Client: How does the starting design, a 72-residue minibinder, sit on gluconokinase from Pseudooctadecabacter?

Target: MKIVVMGVAGCGKTTLGVAAAQELEAVFIDADDLHPQDNIDHMSAGKPLTDEMRWPWLDACGEALRSHDRIVLGCSALRRSYRDHLRNYVPDFRLVYPRVTEETIRDRFKRRTGHFMPERLISSQFRTLEPPTIDENPILMPASLPVQRAARLVASIVLAK

Starting design: DDDELLIALARQYERFLRILREFAGDPDADGEAVDDIIDRYFRGLEADDDASFRRALARFMRAVERFARRQR

Predicted starting complex, target first:
Amino acid sequence: MKIVVMGVAGCGKTTLGVAAAQELEAVFIDADDLHPQDNIDHMSAGKPLTDEMRWPWLDACGEALRSHDRIVLGCSALRRSYRDHLRNYVPDFRLVYPRVTEETIRDRFKRRTGHFMPERLISSQFRTLEPPTIDENPILMPASLPVQRAARLVASIVLAK
Amino acid sequence: DDDELLIALARQYERFLRILREFAGDPDADGEAVDDIIDRYFRGLEADDDASFRRALARFMRAVERFARRQR
């Protein structure tokens, strides 16, 4: 049982991923914890990652997916090529996509106390985003769902035959 | 009760995806109908009481069934 929860920052990937992992008795791994130190240093310096810097990170994500029998991975995976890279490790993982508009993400960050996301970073994520296509077998859902309902929906779909 | 309705929704969603993969050699075939069905699915998920959820589920299930008949 291998699941990837994708999406932009602020869509609820981590919250949904933890809750879905609990429902499915799976481990949860946050892909952001799998970055090599060079990527961490680069992002800490305020620099965006290049695709060349993403591939070793996506390799680590793919290894995590492969090495656990029951796993939910929270990973932005915004481009189809990134998701296809993960499919080289686990061809049949189930993709979960909490869909959200750019307007909603902007509103969420405006309302958060102590959290700031520059508008250009929000715009950049939505420009990068390639929503999953039907051939990727995605579990689509609104990002507005209460987390408990979203996690139960993920579990119900994954266990359906 | 909520679990039973969610399971029914999950099964119909999976059936919808299978129909799309089985009959659509071109992912863009009848894209407006697919978007409408996905919108009905989202509206059902966002229902705020059991009666509204049951009505939305029935509508989603009928839309998937109509789509399946058109693809045959």

Consultant: Structures and outcomes here are all computed, so read every binding effect as a prediction. Residues I name from 94 upward are the target's; lower numbers are the binder's.

Two binder helices cover a site of strands, loops and helices. On helix 1, L6 and A10 rest against the target helix carrying L153 and I157, while D3 and E14 form salt bridges with R152 and R94. Y13 hydrogen-bonds to the backbone of P138 and L140, and L17, L20 and R21 reach I134 or N137. On helix 2, I38, Y41, F42, L45 and E46 line the stretch from L140 to L145. The backbones of L45 and A47 hydrogen-bond to R149.

Client: What happens in a trial of A10S, R11K, L17I and L45I?

Consultant: That variant is expected to be a much weaker binder, and it has no reliable pose. A10S adds polarity beside target I157, while L45I branches close to the backbone where leucine fits against P142, L145 and L153. Either could hurt, but neither is tested alone.

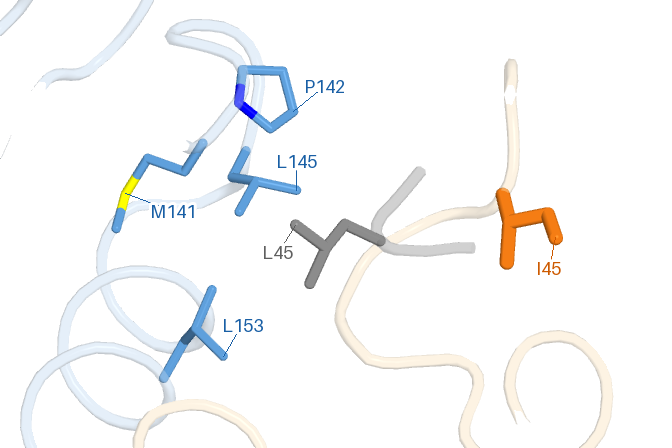
L45I laid onto the earlier pose near M141, P142, L145 and L153, with the old side chain gray, the new orange and target residues blue. Each close-up shows one of several predicted models, with close polar atoms joined by dashes; the text counts only contacts that most of the models share.

Client: And A10I, Y41V, L45V and E46Q?

Consultant: Again I expect a much weaker binder, with no dependable placement. Isoleucine may crowd target S156 and I157, and valine lacks the hydroxyl that lets Y41 bond to the L140 backbone.

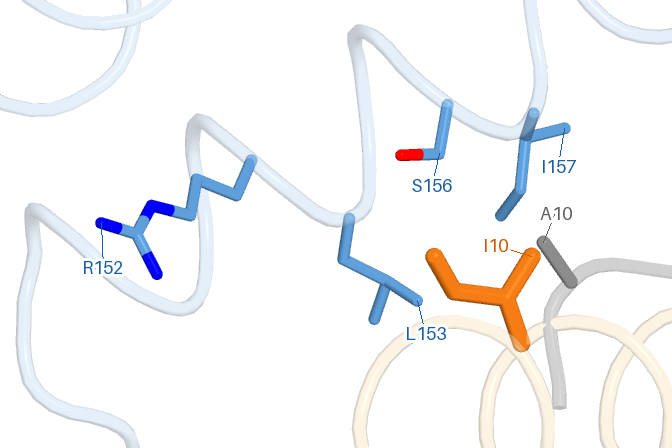
A10I beside target R152, L153, S156 and I157.

Client: What about I38Y, F42D, L45A and A47Q?

Consultant: A far weaker binder is expected, and its position is uncertain. F42 normally lies across target R99, L140, M141 and P142. Putting a charge there while trimming L45 plausibly strips helix 2 of much of its nonpolar face.

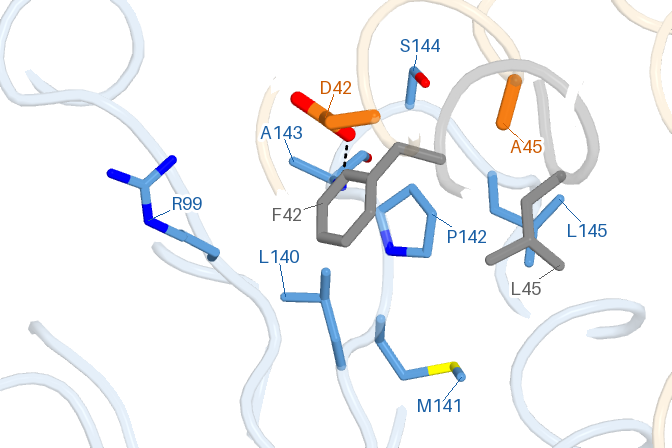
F42D and L45A near target R99 and L140 through L145.

Client: How does R21E fare alone?

Consultant: It is expected to be a weaker binder. Arginine lies against target I134 and hydrogen-bonds to N137, whereas the shorter, acidic glutamate keeps no lasting contact. The distant backbone bonds to R149 also disappear, so the effect may extend beyond helix 1.

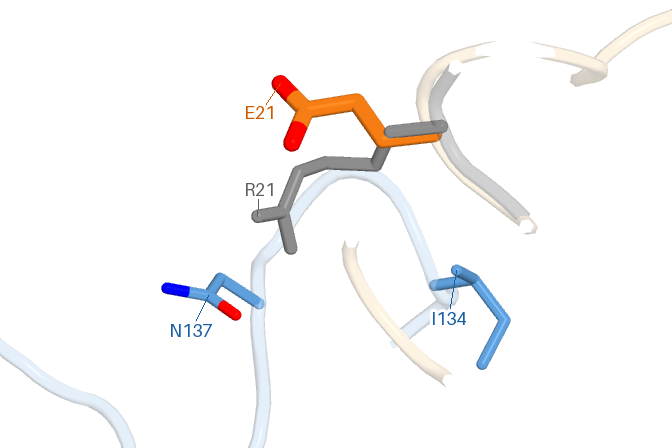
R21E with target I134 and N137.

Client: And E46M?

Consultant: This replacement is expected to make a stronger binder, and it enters the working design. Glutamate touches target P142 and hydrogen-bonds to S144. Methionine gives up that bond but nestles against P142, S144 and L145, suggesting that this end of helix 2 gains more from nonpolar contact.

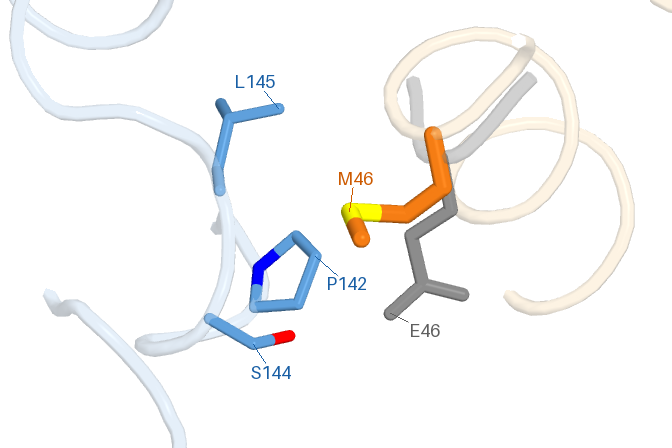
E46M among target P142, S144 and L145.

Client: From there, what do D3H, L6Y, L20V and M46H do?

Consultant: The expectation is a much weaker binder, without a trustworthy pose. D3H removes the charge paired with target R152, L6Y adds bulk near L153, L20V shortens the reach toward I134, and M46H makes a nonpolar contact more polar. Their effects cannot be separated.

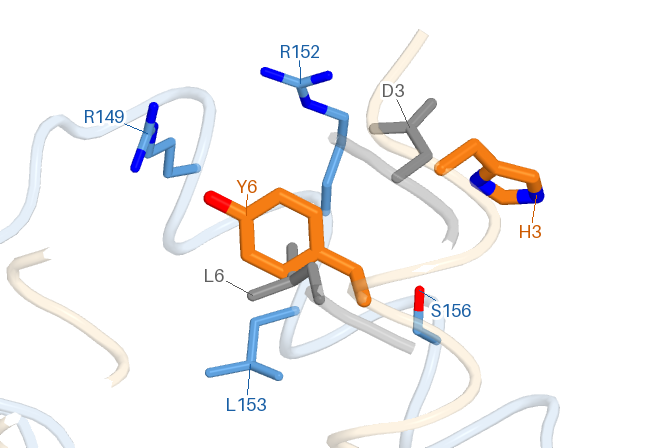
L6Y and D3H facing target R149, R152, L153 and S156.

Client: What does E14M do?

Consultant: It is expected to bind more weakly than the working design. Methionine still touches target I157 but cannot keep the salt bridge to R94. Unlike at position 46, the glutamate's charge seems to matter here.

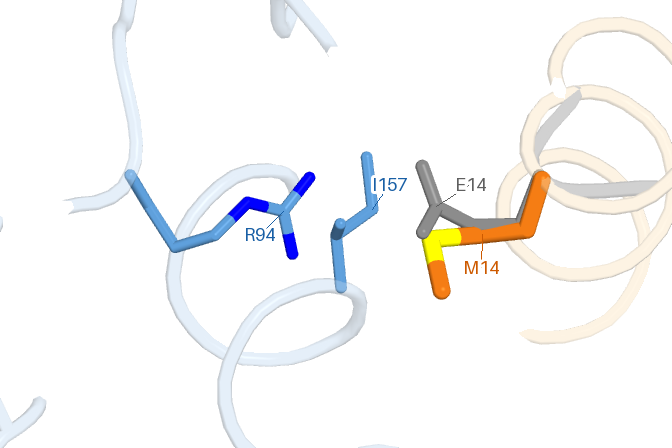
E14M beside target R94 and I157.

Client: And Y13F?

Consultant: Expect a weaker binder. The ring still meets target L140, but contact with I139 goes, as do the hydrogen bonds to the P138 and L140 backbone. Tyrosine's hydroxyl probably helps fasten helix 1 to that stretch.

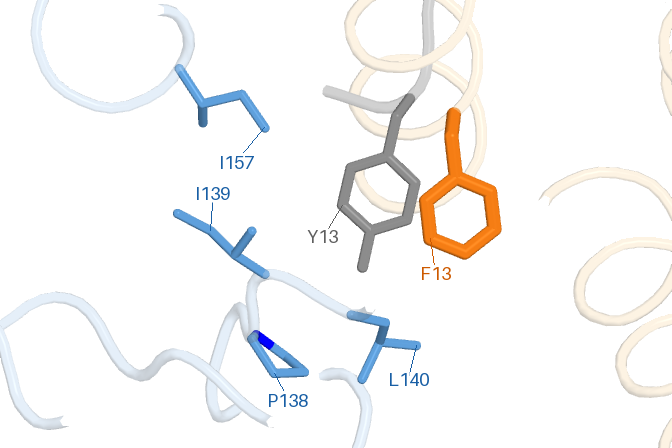
Y13F with target P138, I139, L140 and I157.

Client: How about L6V, L17M, G31E and G44A?

Consultant: Together they are expected to give a stronger binder, and all four join M46 in the working design. V6 keeps target R152 and L153 while releasing R149, and M17 meets P138 where leucine met N137. A10 regains contact with S156, and Y13 with I157. E31 and A44 hardly engage the target, though replacing glycines may steady helix 2. No single replacement can take the credit.

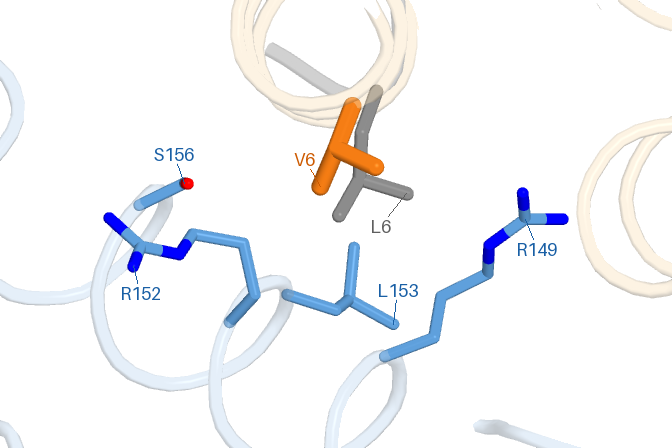
L6V near target R149, R152, L153 and S156.

Client: What comes of Y13H?

Consultant: A weaker binder is expected. Histidine preserves the hydrogen bonds to the target backbone and still touches I139 and I157, but its smaller ring no longer rests on L140. Taken with Y13F, this suggests the position needs both tyrosine's polar tip and its broad ring.

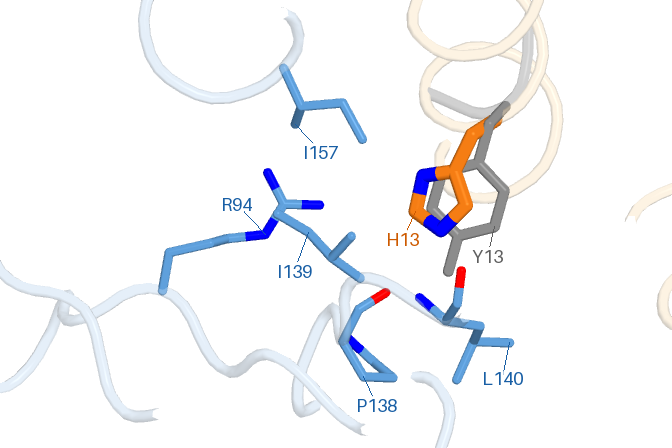
Y13H among target R94, P138, I139, L140 and I157.

Client: And A10W?

Consultant: That alone is expected to make a much weaker binder, with no settled pose. Alanine sits directly against target S156 and I157, so tryptophan's large ring probably holds the helices apart.

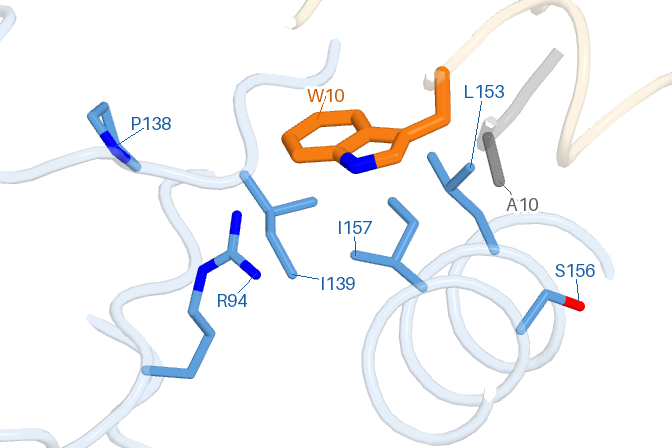
A10W near target I139, L153, S156 and I157.

Client: What about D2W, D3Q, Y13V and M17A?

Consultant: This should be a far weaker binder. W2 leans on target R149 and R152, but the salt bridges from D2 to R149 and from D3 to R152 are gone. V13 retains only I157, losing its bonds to the target backbone, and A17 leaves P138. The damage may be spread along helix 1.

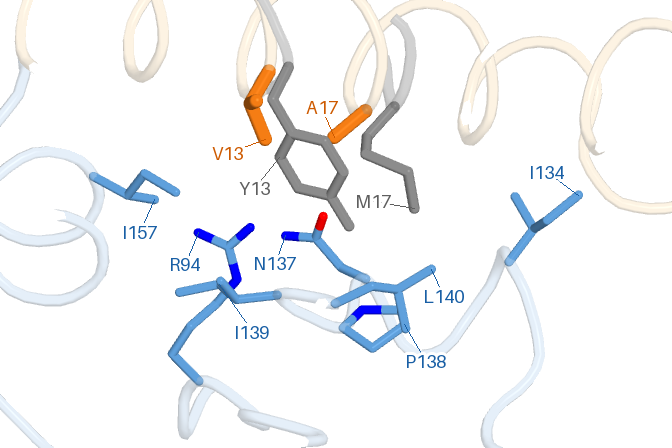
Y13V and M17A near target N137 through L140 and I157.

Client: How does A47Q do by itself?

Consultant: Expected binding is about the same, so the working design keeps alanine. This loop residue bonds to target R149 through its backbone, which glutamine does equally well.

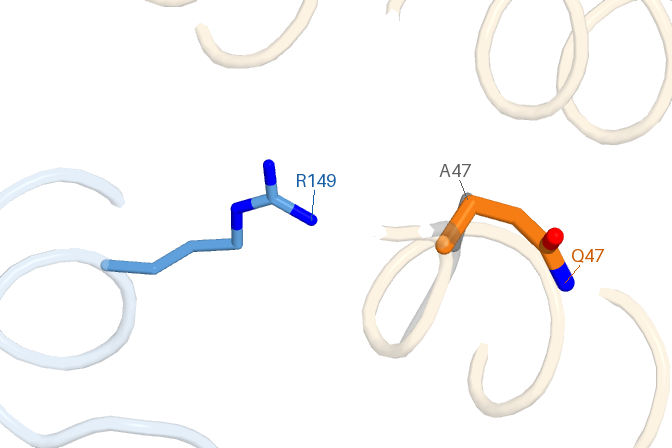
A47Q beside target R149.

Client: And A10L, Y41L, A47I and F53M?

Consultant: I expect a much weaker binder, and no convincing pose emerges. Leucine may crowd position 10, and at 41 it cannot supply tyrosine's bond to target L140. The other replacements, both near R149, could contribute too.

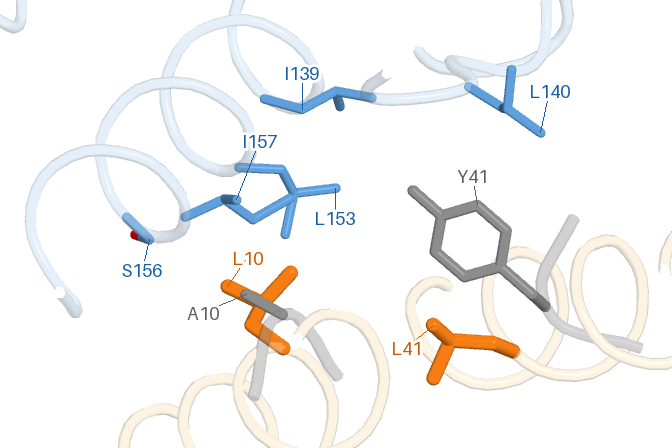
A10L and Y41L with target I139, L140, L153, S156 and I157.

Client: What does F53H change?

Consultant: It is expected to be a comparable binder and is not kept. F53, on helix 3, leans against target R149, while histidine only grazes it. That contact apparently adds little.

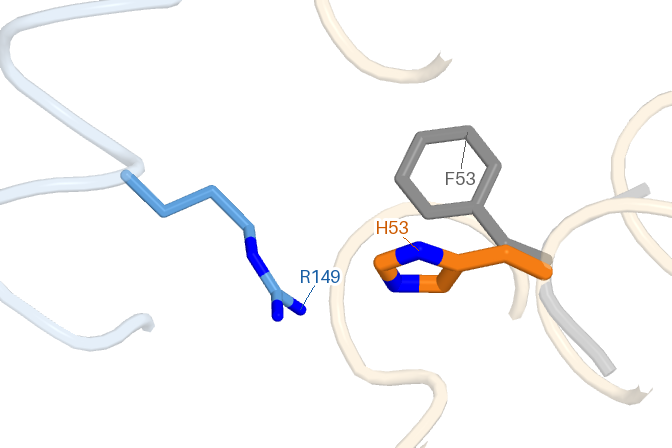
F53H next to target R149.

Client: What of V6A, I38K, Y41M and L45Q?

Consultant: A much weaker binder is expected, and it adopts a different pose. A6 moves from target R152 and L153 to P142, K38 and M41 abandon L140, and Q45 leaves its nonpolar patch, its backbone now bonding to R99. The original placement seems to depend on some of these side chains.

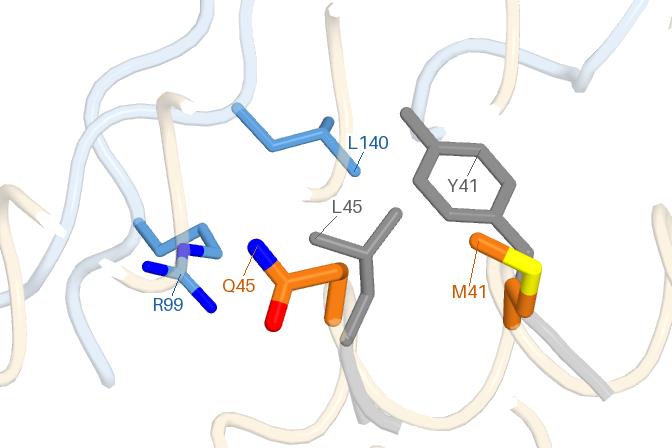
L45Q and Y41M near target R99 and L140, with the old binder laid onto the new pose.

Client: And D39V?

Consultant: Binding is expected to be essentially unchanged, and aspartate stays. Neither side chain at this helix 2 position holds a persistent contact with the target, which fits that indifference.

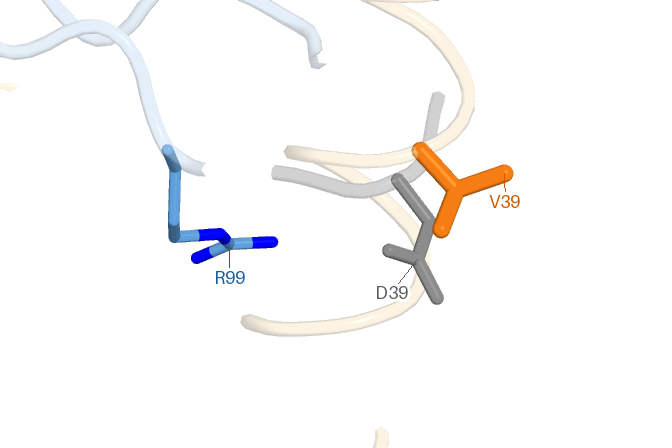
D39V and target R99.

Client: How about D3E, E14D, R21Y and I38M?

Consultant: The variant is expected to be a far weaker binder. E3 loses target R152 despite keeping its charge, and D14 retains the R94 salt bridge but no longer reaches I157. Y21 touches I134 and D135 without bonding to N137, while M38 stays on L140. Side-chain length may matter alongside charge.

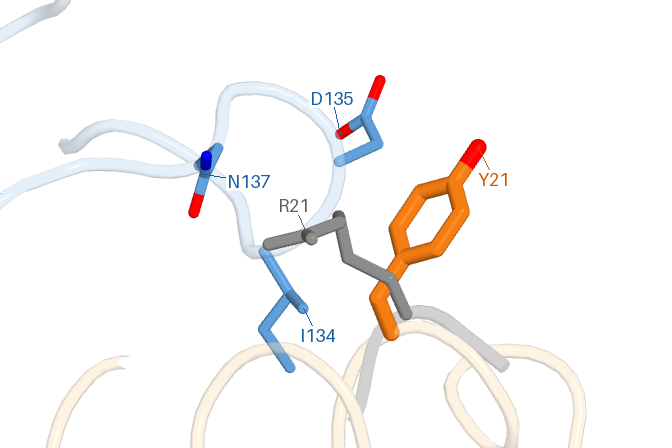
R21Y with target I134, D135 and N137.

Client: Which design comes out best, and what does this target want?

Consultant: The working design, carrying L6V, L17M, G31E, G44A and E46M, is expected to be a much stronger binder than the start, and its interface is predicted with confidence.

Final design: DDDELVIALARQYERFMRILREFAGDPDADEEAVDDIIDRYFRALMADDDASFRRALARFMRAVERFARRQR

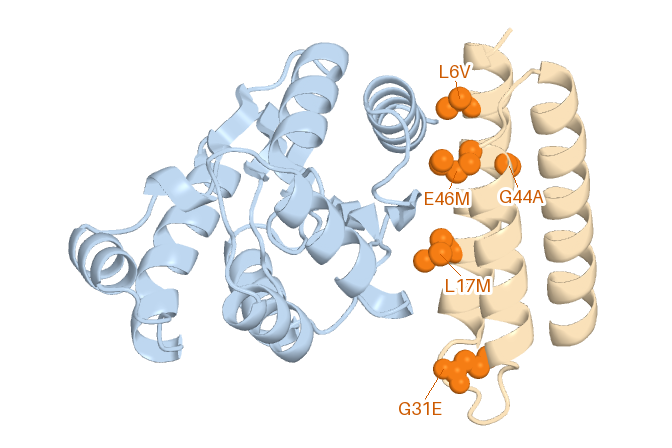
The final complex, with the target pale blue, the binder pale orange and side chains differing from the start as orange spheres.

Consultant: On helix 1, the predictions favor a small alanine at 10 against target S156 and I157, tyrosine at 13 for the P138 to L140 stretch, glutamate at 14 for R94, and arginine at 21 for I134 and N137. On helix 2, they favor methionine over glutamate at 46, against P142 and L145.

Evidence from grouped replacements is less direct, but supports keeping D2 and D3 opposite the target's arginines, nonpolar V6 and M17, Y41 with its hydroxyl, and hydrophobic I38, F42 and L45. Positions 39, 47 and 53 each tolerate the replacement tried there alone. The predictions argue against bulk at 10, losing the hydroxyl or shrinking the ring at 13, neutralizing 14, reversing the charge at 21, and putting polar side chains into the nonpolar face of helix 2.